Side-chain edits in a minibinder for an HK97 gp10 family phage protein

The target is an HK97 gp10 family phage protein.

Target sequence: METEGTLEPESEATAEAAFESAGPTAQSVVREVAKAMEFDREEYRDRVTGDVVETARNVLFADRLAVTVGSREEFDAWCEENPEYEVTEFGSDSVERVVWHAAPFAGEVVAATFQNEREAAVGTLRRRAFSRLYRPRFEESGDADGESEDTDATTDA

Starting binder sequence: MSLEEREEVVREIYDLLMERYKKEIKPPKSDEDLLDQYFRTFVKYYRELRGNNISKKELFALFVMFLKYMAQ

The two are predicted to dock like this:
């Protein structure tokens, strides 16, 4: 049983800080790629958009996520030791190898089975974990429950 | 190049990268290093699959599509 990556946020604030800190890095890296492609000023302005930088940020953040690789038995034992986590599992139950990411701040674990291609399994799991556990929270911080904006902002009394 | 052709080559490059990931992607020293490794590998695989006859603008657009494909 081995773990790749270091990001396993214990609080929502820690998760948000890690995502925010990836923003300046993402912008830096996209700039360096554009320099390697020899863009002039106009090409840079036209091609290095906020959407591109946001995409790079998502990739950088997701690639930090801690992923544990183990057997089916090791994952089941982890779940028994951590019964407070809500489990989401992808893949075939006929497969003996499992990758998983635990998110303590959310009380959730995302897992997937794989037969071969360990590094591909790790990468795919990171993308799924980001999309399921992180992207909605970052895009919806202060969602309908946390954003009383339509009721408070318009009420003068 | 059509949208369908762009999507196809991006998927082909993604499949090659995943097949050869351990050989191509070393443990990164930083986020900048990781994206640089992805960029260099993307360019290498594009050249293997389609050759060198591509503009900078199109190659960059394909790399952005590749990043989006990886992030979904």
């Amino acid at each position: 049983m081995e773990t790749e990556g270091t990001l396993e946020p214990e609080s929502e604030a820690t998760a948000e800080a890690a995502f925010e800190s990836a923003g300046p890095t993402a912008q830096s890296v996209v700039r360096e790629v554009a320099k390697a492609m020899e863009f002039d000023r106009e090409e840079y302005r036209d091609r290095v958009t906020g959407d591109v930088v946001e995409t790079a940020r998502n990739v950088l953040f997701a690639d930090r996520l801690a992923v544990t690789v183990g057997s089916r038995e090791e994952f089941d034992a982890w779940c028994e030791e951590n019964p407070e986590y809500e489990v989401t599992e992808f893949g075939s139950d006929s497969v003996e190898r499992v990758v998983w990411h635990a998110a303590p701040f959310a009380g959730e674990v995302v897992a997937a089975t794989f037969q071969n291609e360990r590094e591909a399994a790790v990468g795919t799991l990171r993308r799924r974990a980001f999309s399921r556990l992180y992207r909605p929270r970052f895009e919806e911080s202060g969602d309908a429950d946390g954003e009383s904006e339509d009721t408070d902002a318009t009420t003068d009394a | 190049m059509s949208l369908e052709e762009r999507e196809e080559v991006v998927r082909e490059i993604y499949d090659l990268l995943m097949e050869r990931y351990k050989k191509e992607i070393k443990p990164p020293k930083s986020d900048e290093d990781l994206l640089d490794q992805y960029f260099r590998t993307f360019v290498k695989y594009y050249r293997e699959l389609r050759g060198n006859n591509i503009s900078k603008k199109e190659l960059f657009a394909l790399f952005v599509m590749f990043l989006k494909y990886m992030a979904q």

Every structure and outcome here is a computed prediction, and none rests on a binding measurement.

Problem: What does A71L, near the end of the binder's third helix, do to the starting design?

Solution: It is predicted to be strongly beneficial. The starting binder cannot be placed reliably on the target, whereas L71 settles against target N58, V59 and F130 and makes a backbone hydrogen bond to S131. The larger hydrophobic side chain probably supplies an anchor that alanine is too short to provide. This design becomes the parent sequence, the best so far and the base for further edits.

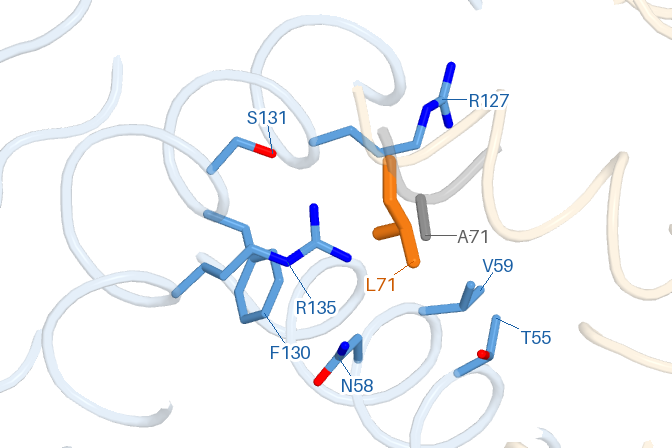
A71L with target N58, V59, F130 and S131, showing the old side chain in gray, the new one in orange and target residues in blue. Dashes in these pictures mark polar contacts in a single prediction; some don't hold up in repeat predictions, and the text doesn't count them.

Problem: How does the binder respond to D31V in its second helix?

Solution: The predicted effect is strongly deleterious. Binder D31 forms a salt bridge with target R64 and rests against T25 and L60; with valine, the binding arrangement becomes uncertain. Losing the charge pair is a likely cause, and D31 stays.

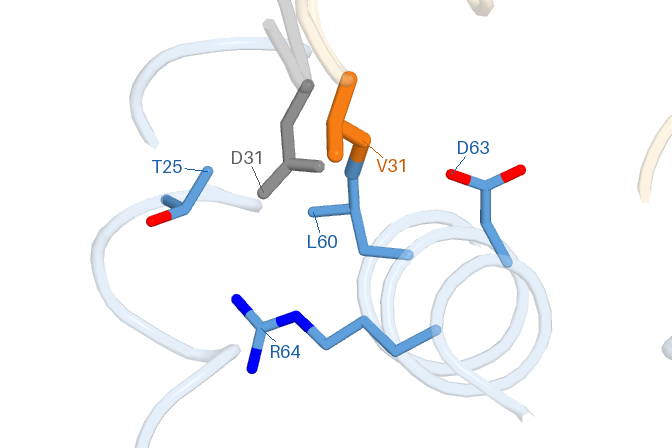
D31V with target T25, L60, D63 and R64.

Problem: What follows from L67G in the third helix?

Solution: This edit is predicted to be strongly deleterious and is dropped. Binder L67 lies against target T55 and V59, which glycine only grazes. Removing the side chain probably leaves a gap and loosens the helix, and a new contact between binder K56 and target M37 does not make up for it.

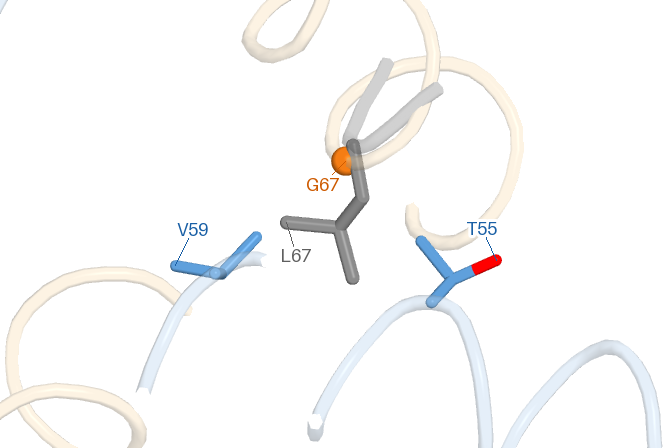
L67G with target T55 and V59.

Problem: Back in the second helix, how does D31L fare?

Solution: It is strongly deleterious in the prediction. Leucine touches target L60 and R64, but the salt bridge and the T25 contact disappear, and binder L35 loses target A56. With both valine and leucine faring badly, hydrophobic contact seems a poor substitute for a negative charge beside the arginine. The parent sequence keeps D31.

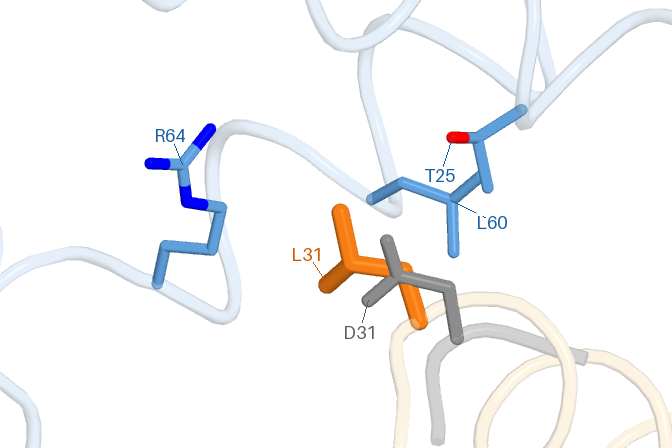
D31L with target T25, L60 and R64.

Problem: What is the effect of K68I in the third helix?

Solution: A strongly deleterious effect is predicted, so K68 remains. The lysine makes a salt bridge with target D51 and leans on T55, while the isoleucine design has no dependable placement. Isoleucine branches close to the backbone and may fit this helical site poorly, though the contacts do not establish the cause.

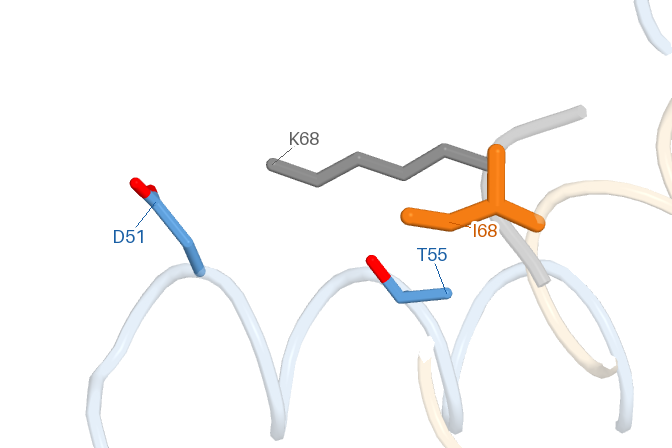
K68I with target D51 and T55.

Problem: What happens with L71N at the end of the third helix?

Solution: The edit is predicted to be strongly deleterious. Leucine's fit against target N58, V59 and F130 gives way to an uncertain complex, as with the original alanine. Asparagine is close to leucine in size but polar, which suggests that the site needs hydrophobic character as well as bulk. L71 is retained.

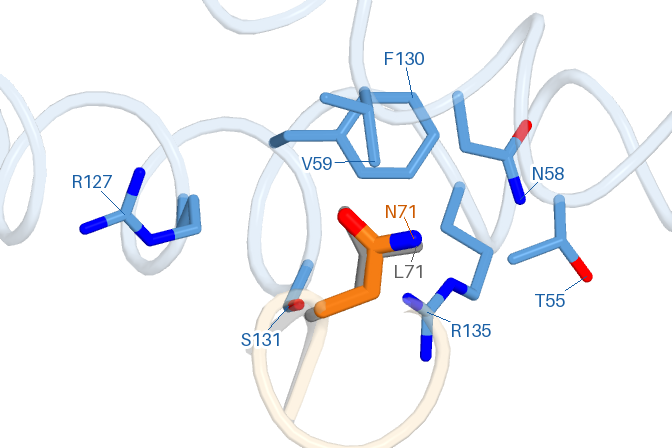
L71N with target N58, V59, F130 and S131.

Problem: How does L3E, early in the first helix, affect the design?

Solution: It is predicted to be neutral. Neither leucine nor glutamate keeps up any contact with the target, which probably explains the indifference. Elsewhere, binder K57 comes near the similarly charged target R47. The edit is not carried forward.

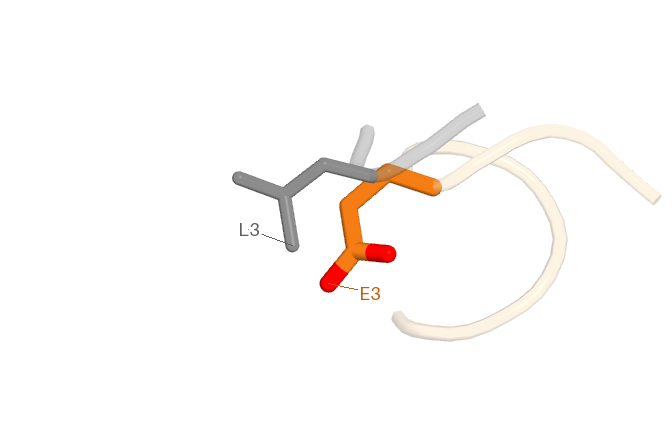
L3E, with no target residue near enough to draw.

Problem: What does D36M do in the second helix?

Solution: The prediction is beneficial. Aspartate has no lasting partner here, but methionine reaches target V29, E32 and V33. Its flexible, nonpolar chain plausibly suits the valines and avoids putting a negative charge near the glutamate. Binder E32 also gains contact with target T25, and binder F63 with target V33, while binder D31 loses target L60 and binder K57 approaches target R47. D36M joins A71L in the parent sequence.

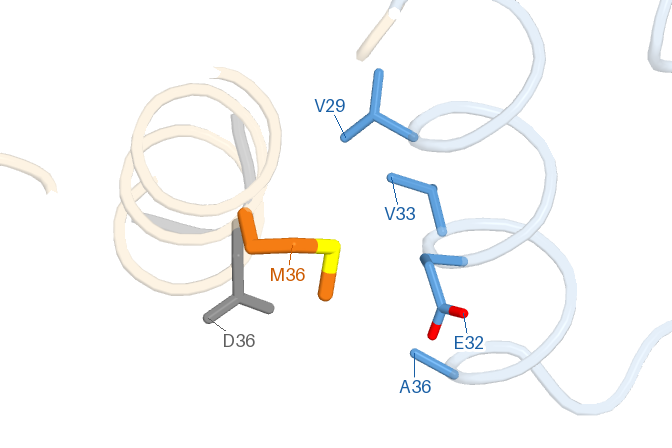
D36M with target V29, E32, V33 and A36.

Problem: How does M70Y, in the third helix, compare with the parent sequence?

Solution: It is predicted to be strongly deleterious. Binder M70 lies along target R127 and makes a backbone hydrogen bond to it. Tyrosine preserves the bond but loses the packing, perhaps because a rigid ring cannot follow the arginine's long side chain as methionine can. M70 stays.

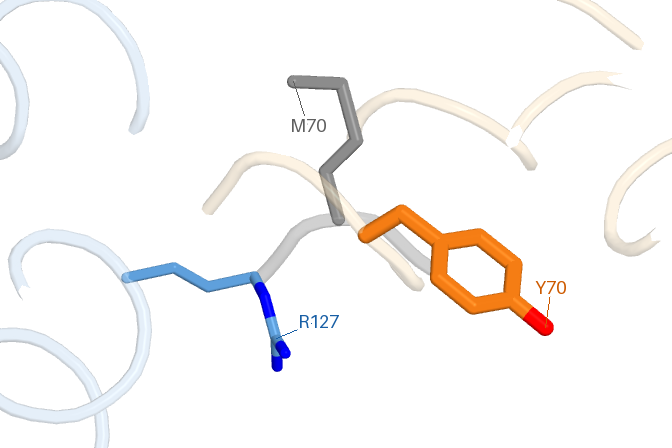
M70Y with target R127.

Problem: What comes of reversing a charge in the third helix with K57E?

Solution: The predicted result is neutral. Binder K57 touches target R47, bringing positive charges together. Glutamate still touches R47 but sits near the negative target E43, so one repulsion appears to be traded for another. The parent sequence is unchanged.

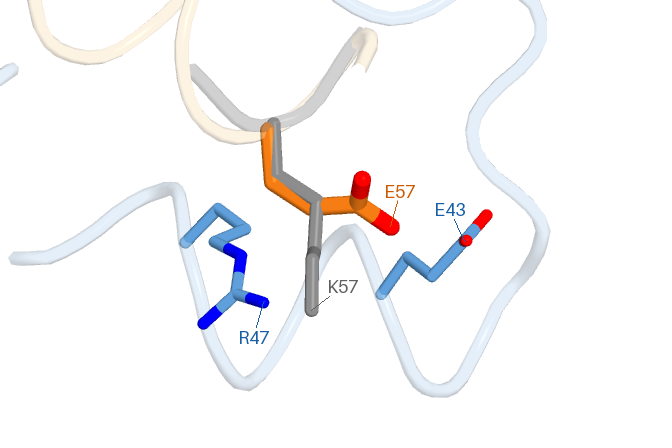
K57E with target E43 and R47.

Problem: How does the design fare with L35R in the second helix?

Solution: This edit is strongly deleterious by prediction and is set aside. Binder L35 nestles among target V29, A56 and L60, and with arginine no trustworthy binding arrangement emerges. That nonpolar patch probably cannot accommodate a long, charged side chain.

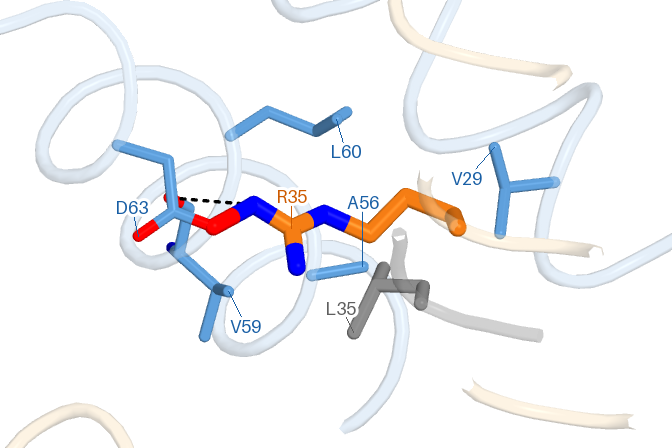
L35R with target V29, A56 and L60.

Problem: What does M36N do at the neighboring binder position?

Solution: It is predicted to be deleterious. Methionine covers target V29, E32 and V33, whereas asparagine only brushes the valines. Binder D31 regains target L60, and binder E32 loses target T25. Like aspartate, asparagine seems too short and polar for this surface, so M36 is kept.

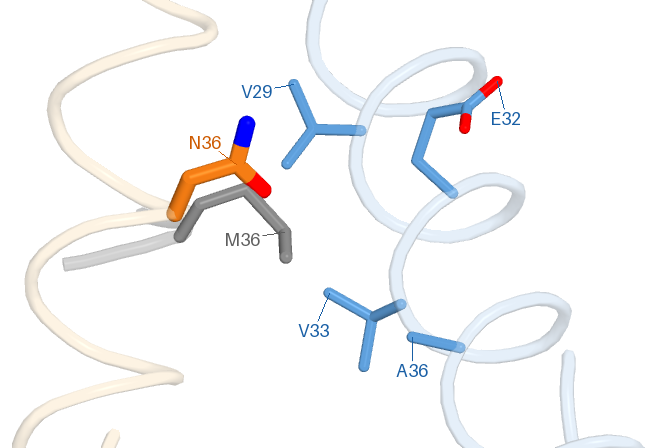
M36N with target V29, E32, V33 and A36.

Problem: What is the outcome of K22S in the first helix?

Solution: A beneficial effect is predicted. Lysine rests against target E119, while serine instead hydrogen bonds to target E117, with backbone bonding involved as well. A small hydroxyl group may form a better-defined interaction with this loop residue than a long, mobile lysine can. Although binder Y38 loses contact with target V59, K22S enters the parent sequence.

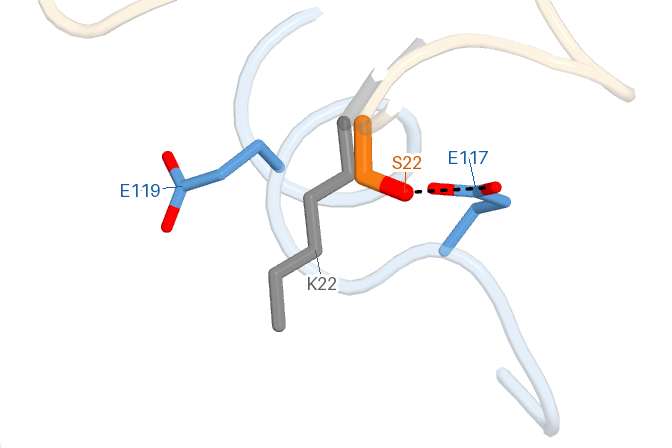
K22S with target E117 and E119.

Problem: In the third helix, what does K68L change?

Solution: The edit is predicted to be neutral. The salt bridge to target D51 goes, leucine meets target T55, and binder Y38 gains a hydrogen bond to target R127. The salt bridge therefore looks replaceable, and isoleucine's earlier trouble may reflect its shape, although that edit was made on a different parent sequence. K68 stays.

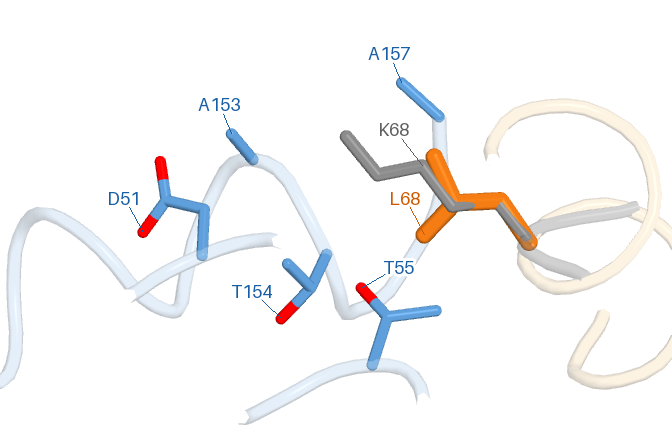
K68L with nearby target residues, including D51 and T55.

Problem: How does Y14R, in the first helix, turn out?

Solution: The prediction is deleterious, and Y14 remains. Tyrosine only skims target T124 and R127, and arginine holds no consistent contact. Such light contacts explain little, though a positive charge near target R127 may be unwelcome.

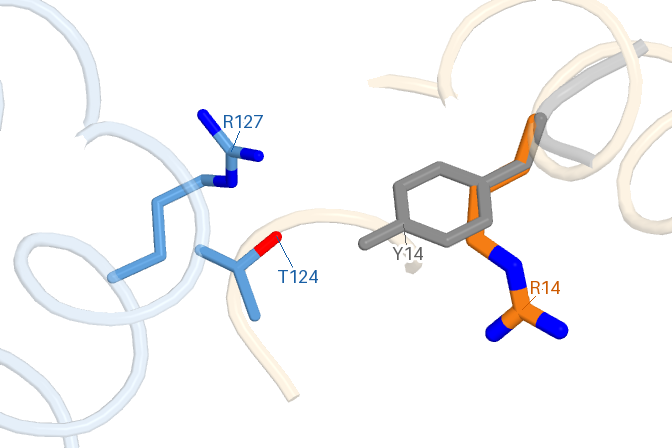
Y14R with target T124 and R127.

Problem: What happens with K57L in the third helix?

Solution: It is predicted to be neutral. Leucine removes the like-charge pairing with target R47 and sits against target F39, E43 and R47. The contacts look more comfortable, yet lysine, glutamate and leucine all fare about equally, suggesting that this position has little influence. The edit is not adopted.

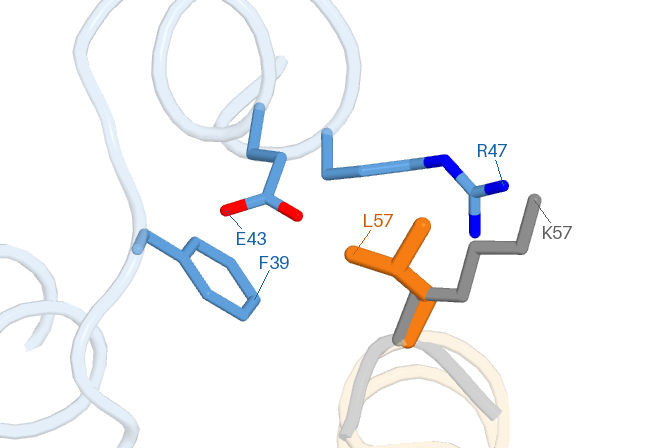
K57L with target F39, E43 and R47.

The best design in the series is K22S+D36M+A71L. It is predicted to be far better than the start, and its interface is modelled with confidence.

Final binder sequence: MSLEEREEVVREIYDLLMERYSKEIKPPKSDEDLLMQYFRTFVKYYRELRGNNISKKELFALFVMFLKYMLQ

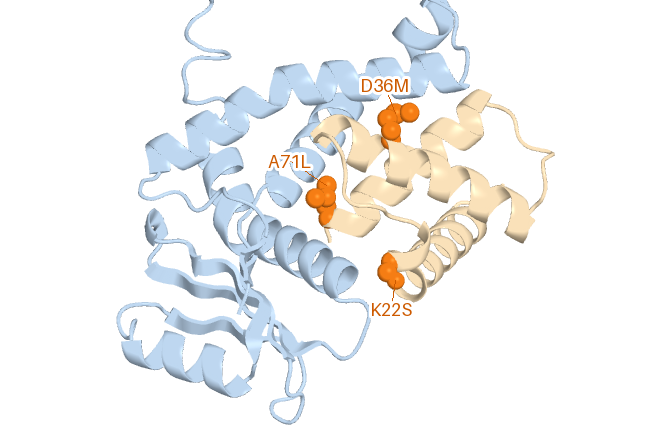
The whole final complex, with the target in pale blue, the binder in pale orange and the side chains of K22S+D36M+A71L as orange spheres.

For this target, the predictions favor a hydrophobic face on the binder's second and third helices. On the third, they favor leucine at 71 against target N58, V59 and F130, leucine at 67 against target T55 and V59, and a flexible methionine at 70 along target R127. On the second, they favor leucine at 35 and a long nonpolar side chain at 36, covering the surface around target V29. Binder F39, F60, F63 and V64 extend this face in the final model, although no edit tests them.

Among the polar contacts, the predictions favor aspartate at binder position 31 opposite target R64, and a small hydrogen-bonding residue at 22 beside target E117. Binder positions 3 and 57 tolerate the edits tried, and 68 accepts lysine or leucine. The binder changes they argue against are small or polar residues at 71, short polar ones at 36, glycine at 67, arginine at 35 or 14, tyrosine at 70, isoleucine at 68, and hydrophobic replacements for D31.